Client: The target is the bacterial AmmeMemoRadiSam system protein A.

Target sequence: MPDTDFGTTLLALARTAIAHRLGRGPAPVIPDDPRLHEKGATFITLAKDGELRGCIGSLRRSRELGEDVIHNALAAAFEDSRFEPLAPEELGAVAIEVSILSEPEFLDFFGEEELLAQLRPGEDGLIIFSGCHSATFLPQVWEQLPEPRQFLAALKHKAGLPTNREVVELMAARYHVEKFKETEREPS

Starting minibinder: MTIEEIKEEIKKYFDEINSKFPDMSFDDIIDDFKDFSKQAINAGIFFPFDDPEEPEKEFLERLLKMVEWFYIKMMFRYFRMKAAQQ

Co-folded model of the target and the binder:
Amino acid sequence: MPDTDFGTTLLALARTAIAHRLGRGPAPVIPDDPRLHEKGATFITLAKDGELRGCIGSLRRSRELGEDVIHNALAAAFEDSRFEPLAPEELGAVAIEVSILSEPEFLDFFGEEELLAQLRPGEDGLIIFSGCHSATFLPQVWEQLPEPRQFLAALKHKAGLPTNREVVELMAARYHVEKFKETEREPS
Amino acid sequence: MTIEEIKEEIKKYFDEINSKFPDMSFDDIIDDFKDFSKQAINAGIFFPFDDPEEPEKEFLERLLKMVEWFYIKMMFRYFRMKAAQQ
Repeated sequence: MPDTDFGTTLLALARTAIAHRLGRGPAPVIPDDPRLHEKGATFITLAKDGELRGCIGSLRRSRELGEDVIHNALAAAFEDSRFEPLAPEELGAVAIEVSILSEPEFLDFFGEEELLAQLRPGEDGLIIFSGCHSATFLPQVWEQLPEPRQFLAALKHKAGLPTNREVVELMAARYHVEKFKETEREPS
Repeated sequence: MTIEEIKEEIKKYFDEINSKFPDMSFDDIIDDFKDFSKQAINAGIFFPFDDPEEPEKEFLERLLKMVEWFYIKMMFRYFRMKAAQQ
């Protein structure tokens, strides 16, 4: 089981970290897998009864991947200001999803029409910048903005860039999100 | 690539940029590269080059990638300038 073992490891790190903070198990131990010790960016999503219960992540690859999972799992469970900190009795009721952001890949385009032609709705996360103006959309934004023109216009607006004309020297990079979900709610 | 091969490739990119922008000094080109690098880091595309523990080869490989995209940006600037002169 090549890549599925990796997802299982990430999910176990997240769950172990949360359980440990709640007094319900040992501290998480990051395995020797080299991928866990390279810089990475993750999001941890907690769902309870099919509803969002917490979601915190990193947009920048500043911590080692395994450390980022642990950090964001704790943040999602206990430091998401939209929710109360996770209670011990909720531990068995939450489902964990770990999302890994790929390294961004610059897009090669001359003009915004070429950029638009390269975008993959529903798949691409997109980063843009022009000078000090930058913004990022996660791939899930496509659900609200499925047309590439609307997606790019909204992203330019978020960056503080003009939306009604082409931005000179616009740079863009895309990334993807790989998701690993706990298959069913099972006690750890 | 060896460390020396990476350094030579970086030099080739800057030499080509300089050949396209003869009115820019090399220092001007380096300043523009530094600005581009800061912008890409601020946008979250690259992590900073400020880790003194980063091995030299890893550092140079990341630098080469940044230089390659700076080169692309500068070539698009060059072609837009030429189109505007017509």

Consultant: Every structure and effect described here comes from computational prediction, not from measurement.

Client: What does p.Ile45Leu do, in a loop of the binder?

Consultant: The starting design has no reliable placement on the target, so Ile45 has no partners to name. Predicted affinity falls, and the start remains the running best. The mutant cannot be placed either, leaving the drop unexplained.

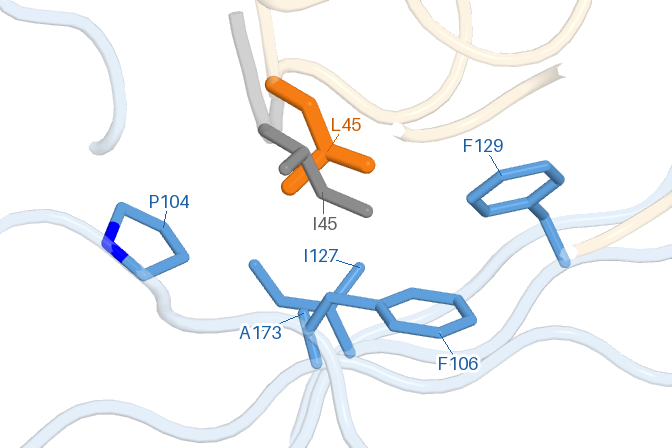
The p.Ile45Leu change near target Phe106, Ile127 and Phe129, with the old side chain gray, the new one orange and target residues blue. The close-ups each come from a single predicted structure, whose polar contacts are dashed; the text goes by what most predictions agree on, which may be fewer bonds.

Client: And p.Phe79Arg, in the binder's third helix?

Consultant: Phe79 likewise has no dependable contacts. This mutant is predicted to bind better and becomes the running best. Arg79 forms a salt bridge with target Asp108 and lies against Phe110, so its charged tip and long stem probably help settle the binder in place.

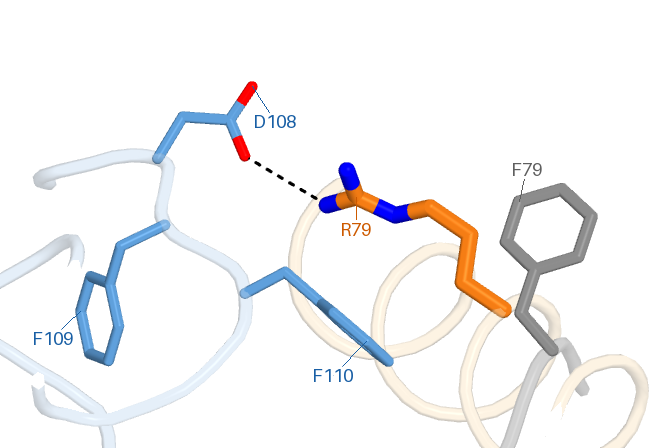
The p.Phe79Arg change beside target Asp108, Phe109 and Phe110.

Client: What about p.Phe36Met, in the second helix?

Consultant: Phe36 rests against target Phe106, Phe129 and Met171. Computed binding goes down. Met36 holds no lasting contact, and polar links to target Arg61, Glu166 and Glu169 disappear elsewhere. A flexible chain seems a poor substitute for a flat ring on this hydrophobic patch, and the change is dropped.

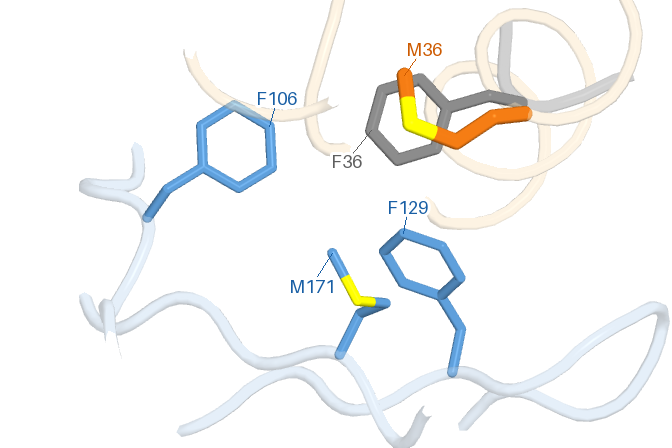
The p.Phe36Met change with target Phe106, Phe129 and Met171.

Client: How does p.Trp69Ile + p.Arg79Phe fare?

Consultant: Both sit in the third helix, where Trp69 leans on target Phe106 and Arg79 meets target Asp108 and Phe110. Predicted binding is greatly reduced, so neither change is kept. The binder no longer has a trustworthy position. Phenylalanine cannot make the salt bridge, and isoleucine offers less surface than tryptophan, but the share owed to position 69 is unknown.

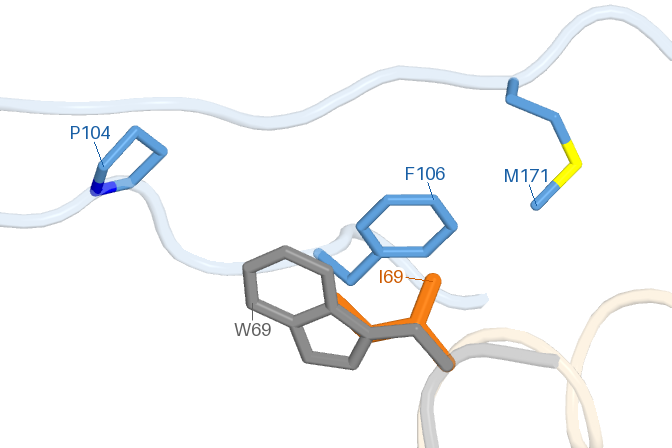
The p.Trp69Ile change, laid onto the earlier design's pose, with target Pro104, Phe106 and Met171.

Client: And p.Phe36Val?

Consultant: This replaces the ring that meets target Phe106, Phe129 and Met171. The mutant is predicted to bind more weakly, and its placement becomes uncertain. Valine is hydrophobic but probably too short to cover that surface. Taken with methionine, it suggests that the ring's size and shape matter, so Phe36 stays.

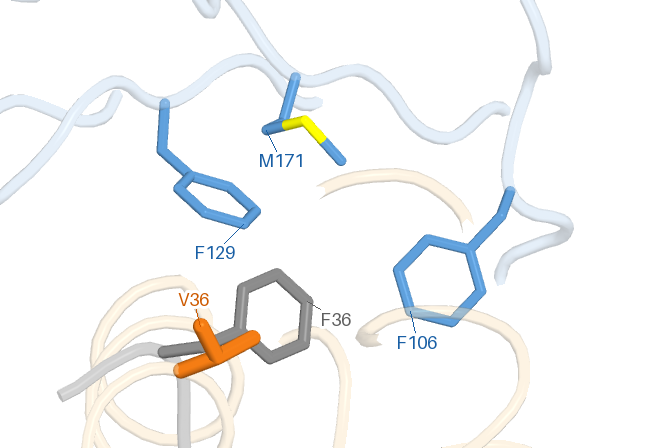
The p.Phe36Val change with target Phe106, Phe129 and Met171.

Client: What happens with p.Ala40Leu + p.Ile45Thr?

Consultant: Ala40, in the second helix, only grazes target Phe129. Ile45 sits against target Pro104, Ile127 and Phe129, with a backbone hydrogen bond to Arg61. Predicted affinity falls steeply, and the pair is set aside. No clear binding arrangement emerges. Leucine may crowd a tight spot, or threonine may be too small and polar for its hydrophobic neighbours; this mutant cannot separate the two.

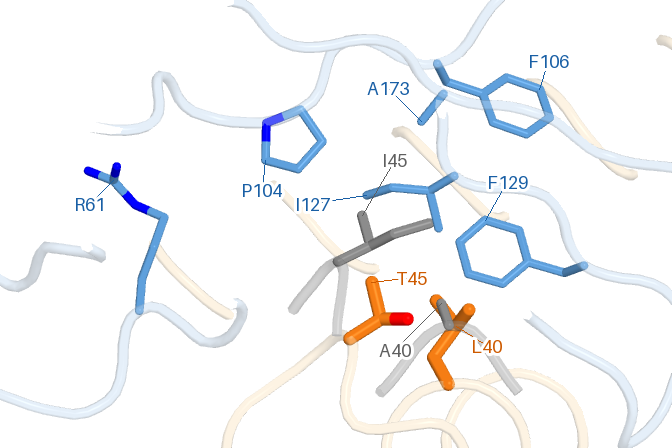
The p.Ala40Leu + p.Ile45Thr changes near target Arg61, Pro104, Ile127 and Phe129.

Client: What does p.Phe76Ile do?

Consultant: Phe76, in the third helix, touches target Phe109. Predicted binding is essentially unchanged, and the running best keeps Phe76. Ile76 touches the same residue, which suggests that this contact does not require an aromatic ring.

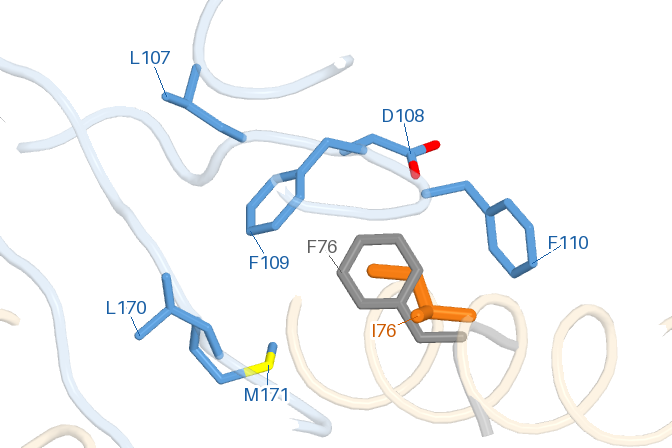
The p.Phe76Ile change beside target Asp108, Phe109 and Phe110.

Client: And p.Arg79Val?

Consultant: Arg79 pairs with target Asp108 and lies along Phe110. With valine the design is predicted to bind worse, so arginine stays. The mutant cannot be placed reliably. Like phenylalanine, valine is uncharged, so a hydrophobic side chain alone seems insufficient here.

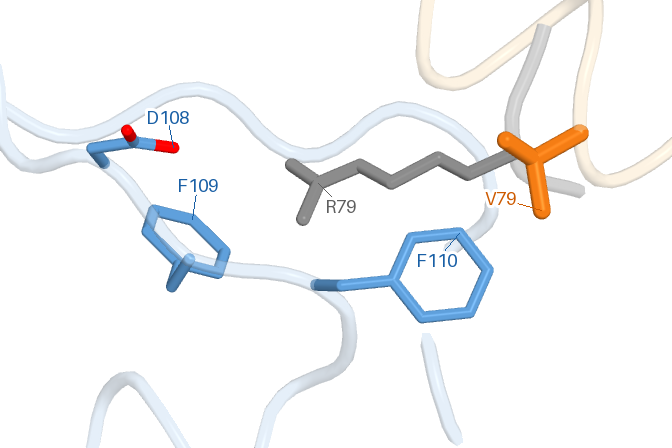
The p.Arg79Val change beside target Asp108, Phe109 and Phe110.

Client: What about p.Phe46Met, in the binder's loop?

Consultant: Phe46 just brushes target Arg61. Computed binding goes up sharply, making this the running best. Met46 itself has no persistent contact with the target. Elsewhere, binder Ala40 now settles against target Phe129, and binder Ile45 reaches target Phe106 while losing its backbone hydrogen bond to Arg61. Binder Ile72 and Phe76 leave target Phe106 and Phe109, respectively. Removing the ring may let the loop sit differently, though these mixed shifts do not clearly explain so large a gain.

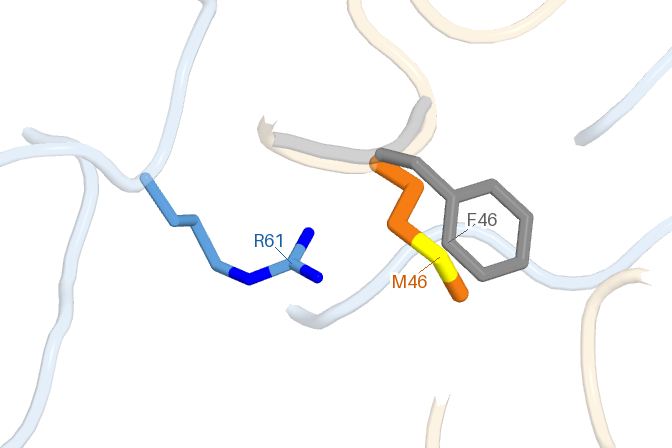
The p.Phe46Met change near target Arg61.

Client: How does p.Ile45Arg fare?

Consultant: Ile45 now nestles among target Pro104, Phe106, Ile127 and Phe129. The mutant is predicted to bind far more weakly and is not carried forward. Its position on the target is unresolved. Arginine probably puts a charge into a hydrophobic hollow, where shedding water is costly.

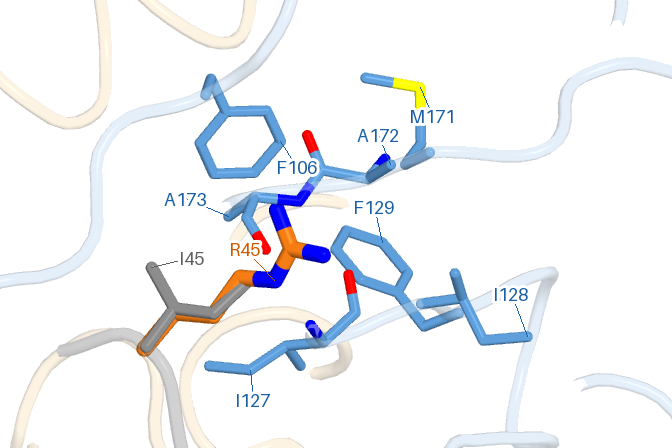
The p.Ile45Arg change, laid onto the earlier design's pose, with target Phe106, Ile127 and Phe129.

Client: And p.Lys73Tyr, in the third helix?

Consultant: Lys73 makes a salt bridge with target Glu169 and rests on Met171. Predicted binding is reduced, so lysine stays. Tyr73 still touches Met171 but offers Glu169 only a hydrogen bond, and binder Arg77 loses its own salt bridge to that glutamate. The lost charge pairing is the likely cost.

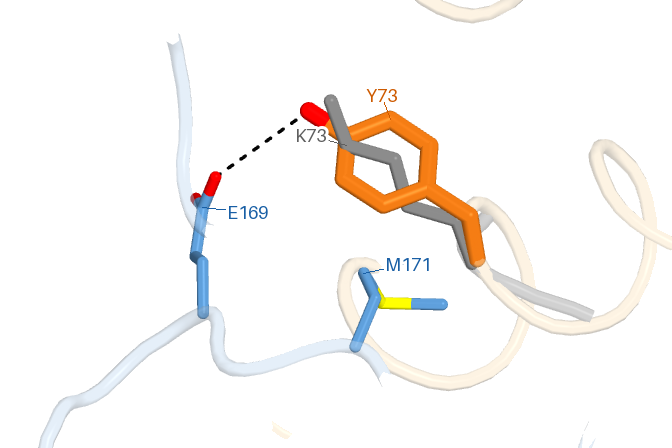
The p.Lys73Tyr change with target Glu169 and Met171.

Client: What does p.Lys73Asn do?

Consultant: It replaces the same lysine, next to target Glu169 and Met171. Computed binding goes down a long way, and the running best stands. Asn73 keeps the Met171 contact but has no link to Glu169. Both neutral replacements suggest that positive charge helps here, and asparagine may also be too short to make tyrosine's hydrogen bond.

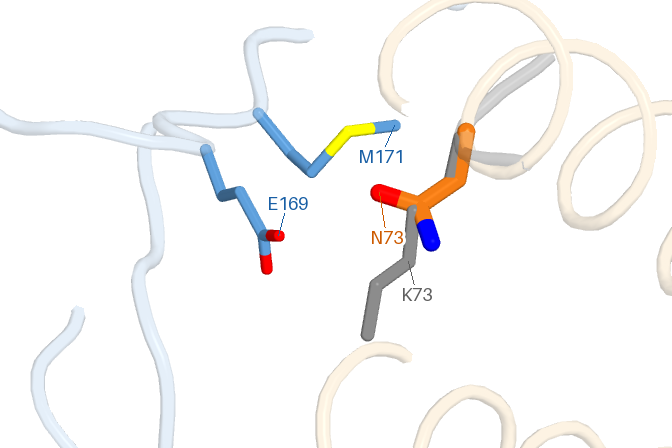
The p.Lys73Asn change with target Glu169 and Met171.

Client: What happens with p.Asn42Thr + p.Arg77Lys?

Consultant: Asn42, in the second helix, has a backbone hydrogen bond to target Arg60. Arg77, in the third, forms a salt bridge with target Glu169. The pair is predicted to bind much worse and is discarded. Thr42 preserves the backbone bond, whereas Lys77 finds no stable partner and binder Phe76 loses contact with Glu169. That points toward arginine's reach and broad charged tip, although neither change is tested alone.

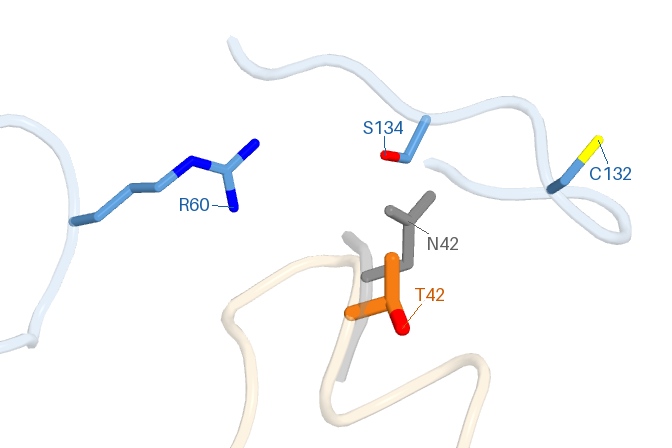
The p.Asn42Thr change near target Arg60, Cys132 and Ser134.

Client: What about p.Ile45Leu on the present running best?

Consultant: Here Ile45 contacts target Pro104, Phe106, Ile127 and Phe129. Predicted affinity rises, and Leu45 joins the running best. It trades Pro104 for target Ala173 and keeps the others. Binder Ile72 regains target Phe106, and binder Arg80 forms a salt bridge with target Glu169. The same change lowers predicted affinity in the starting design, so leucine's different branching may help only once Arg79 and Met46 have seated the binder.

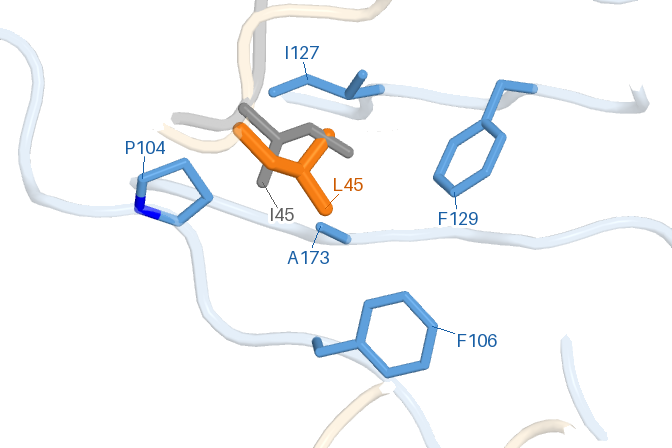
The p.Ile45Leu change among target Pro104, Phe106, Ile127, Phe129 and Ala173.

Client: And p.Phe47Pro + p.Phe76Gln?

Consultant: Phe47, in the loop, lies against target Lys39, while Phe76 now touches target Phe110, Val168 and Glu169. The mutant is predicted to bind more tightly, and both changes are kept. Pro47 contacts target Lys39 and Arg61, and Gln76 makes a hydrogen bond to the backbone of target Phe109. Proline may stiffen the loop, and glutamine may satisfy an exposed backbone group, but neither can be credited separately.

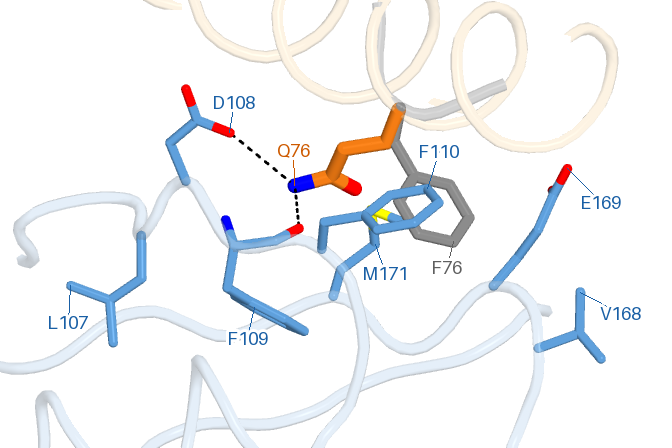
The p.Phe76Gln change near target Phe109, Phe110, Val168 and Glu169.

Client: Which design comes out best overall?

Consultant: The one carrying p.Ile45Leu + p.Phe46Met + p.Phe47Pro + p.Phe76Gln + p.Phe79Arg. It is predicted to bind far better than the start, with a confidently modelled interface.

Its sequence: MTIEEIKEEIKKYFDEINSKFPDMSFDDIIDDFKDFSKQAINAGLMPPFDDPEEPEKEFLERLLKMVEWFYIKMMQRYRRMKAAQQ

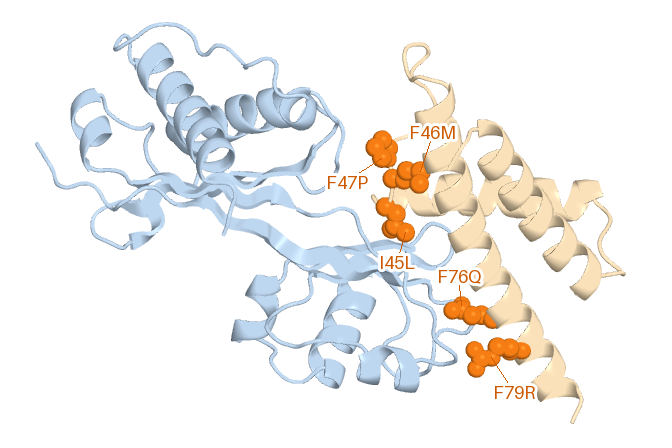
The whole final complex, with the target pale blue, the binder pale orange and the side chains that differ from the start as orange spheres.

Client: So what does this target want from a binder?

Consultant: The predictions favor hydrophobic cover for target Phe106, Ile127 and Phe129. The binder supplies it with an aromatic ring at 36 and, in this setting, leucine at 45, supported by Ala40, Ala43, Trp69 and Ile72. In the loop, methionine is preferred to phenylalanine at 46, and backbone hydrogen bonds from binder positions 41, 42 and 45 hold target Arg60 and Arg61.

Around that patch, they favor long, positive side chains on the binder: Lys65 pairs with target Glu103, and Arg77 with target Glu169. Lys73 and Arg79 outperform their replacements, although the final model shows them only resting on target Met171 and Phe110, without their earlier salt bridges. Glutamine at 76 is favored together with proline at 47.

They disfavor losing the ring at 36, placing arginine at 45, and removing the charge at 73 or 79. Leu40 with Thr45, Ile69 with Phe79, and Thr42 with Lys77 are also combinations to avoid.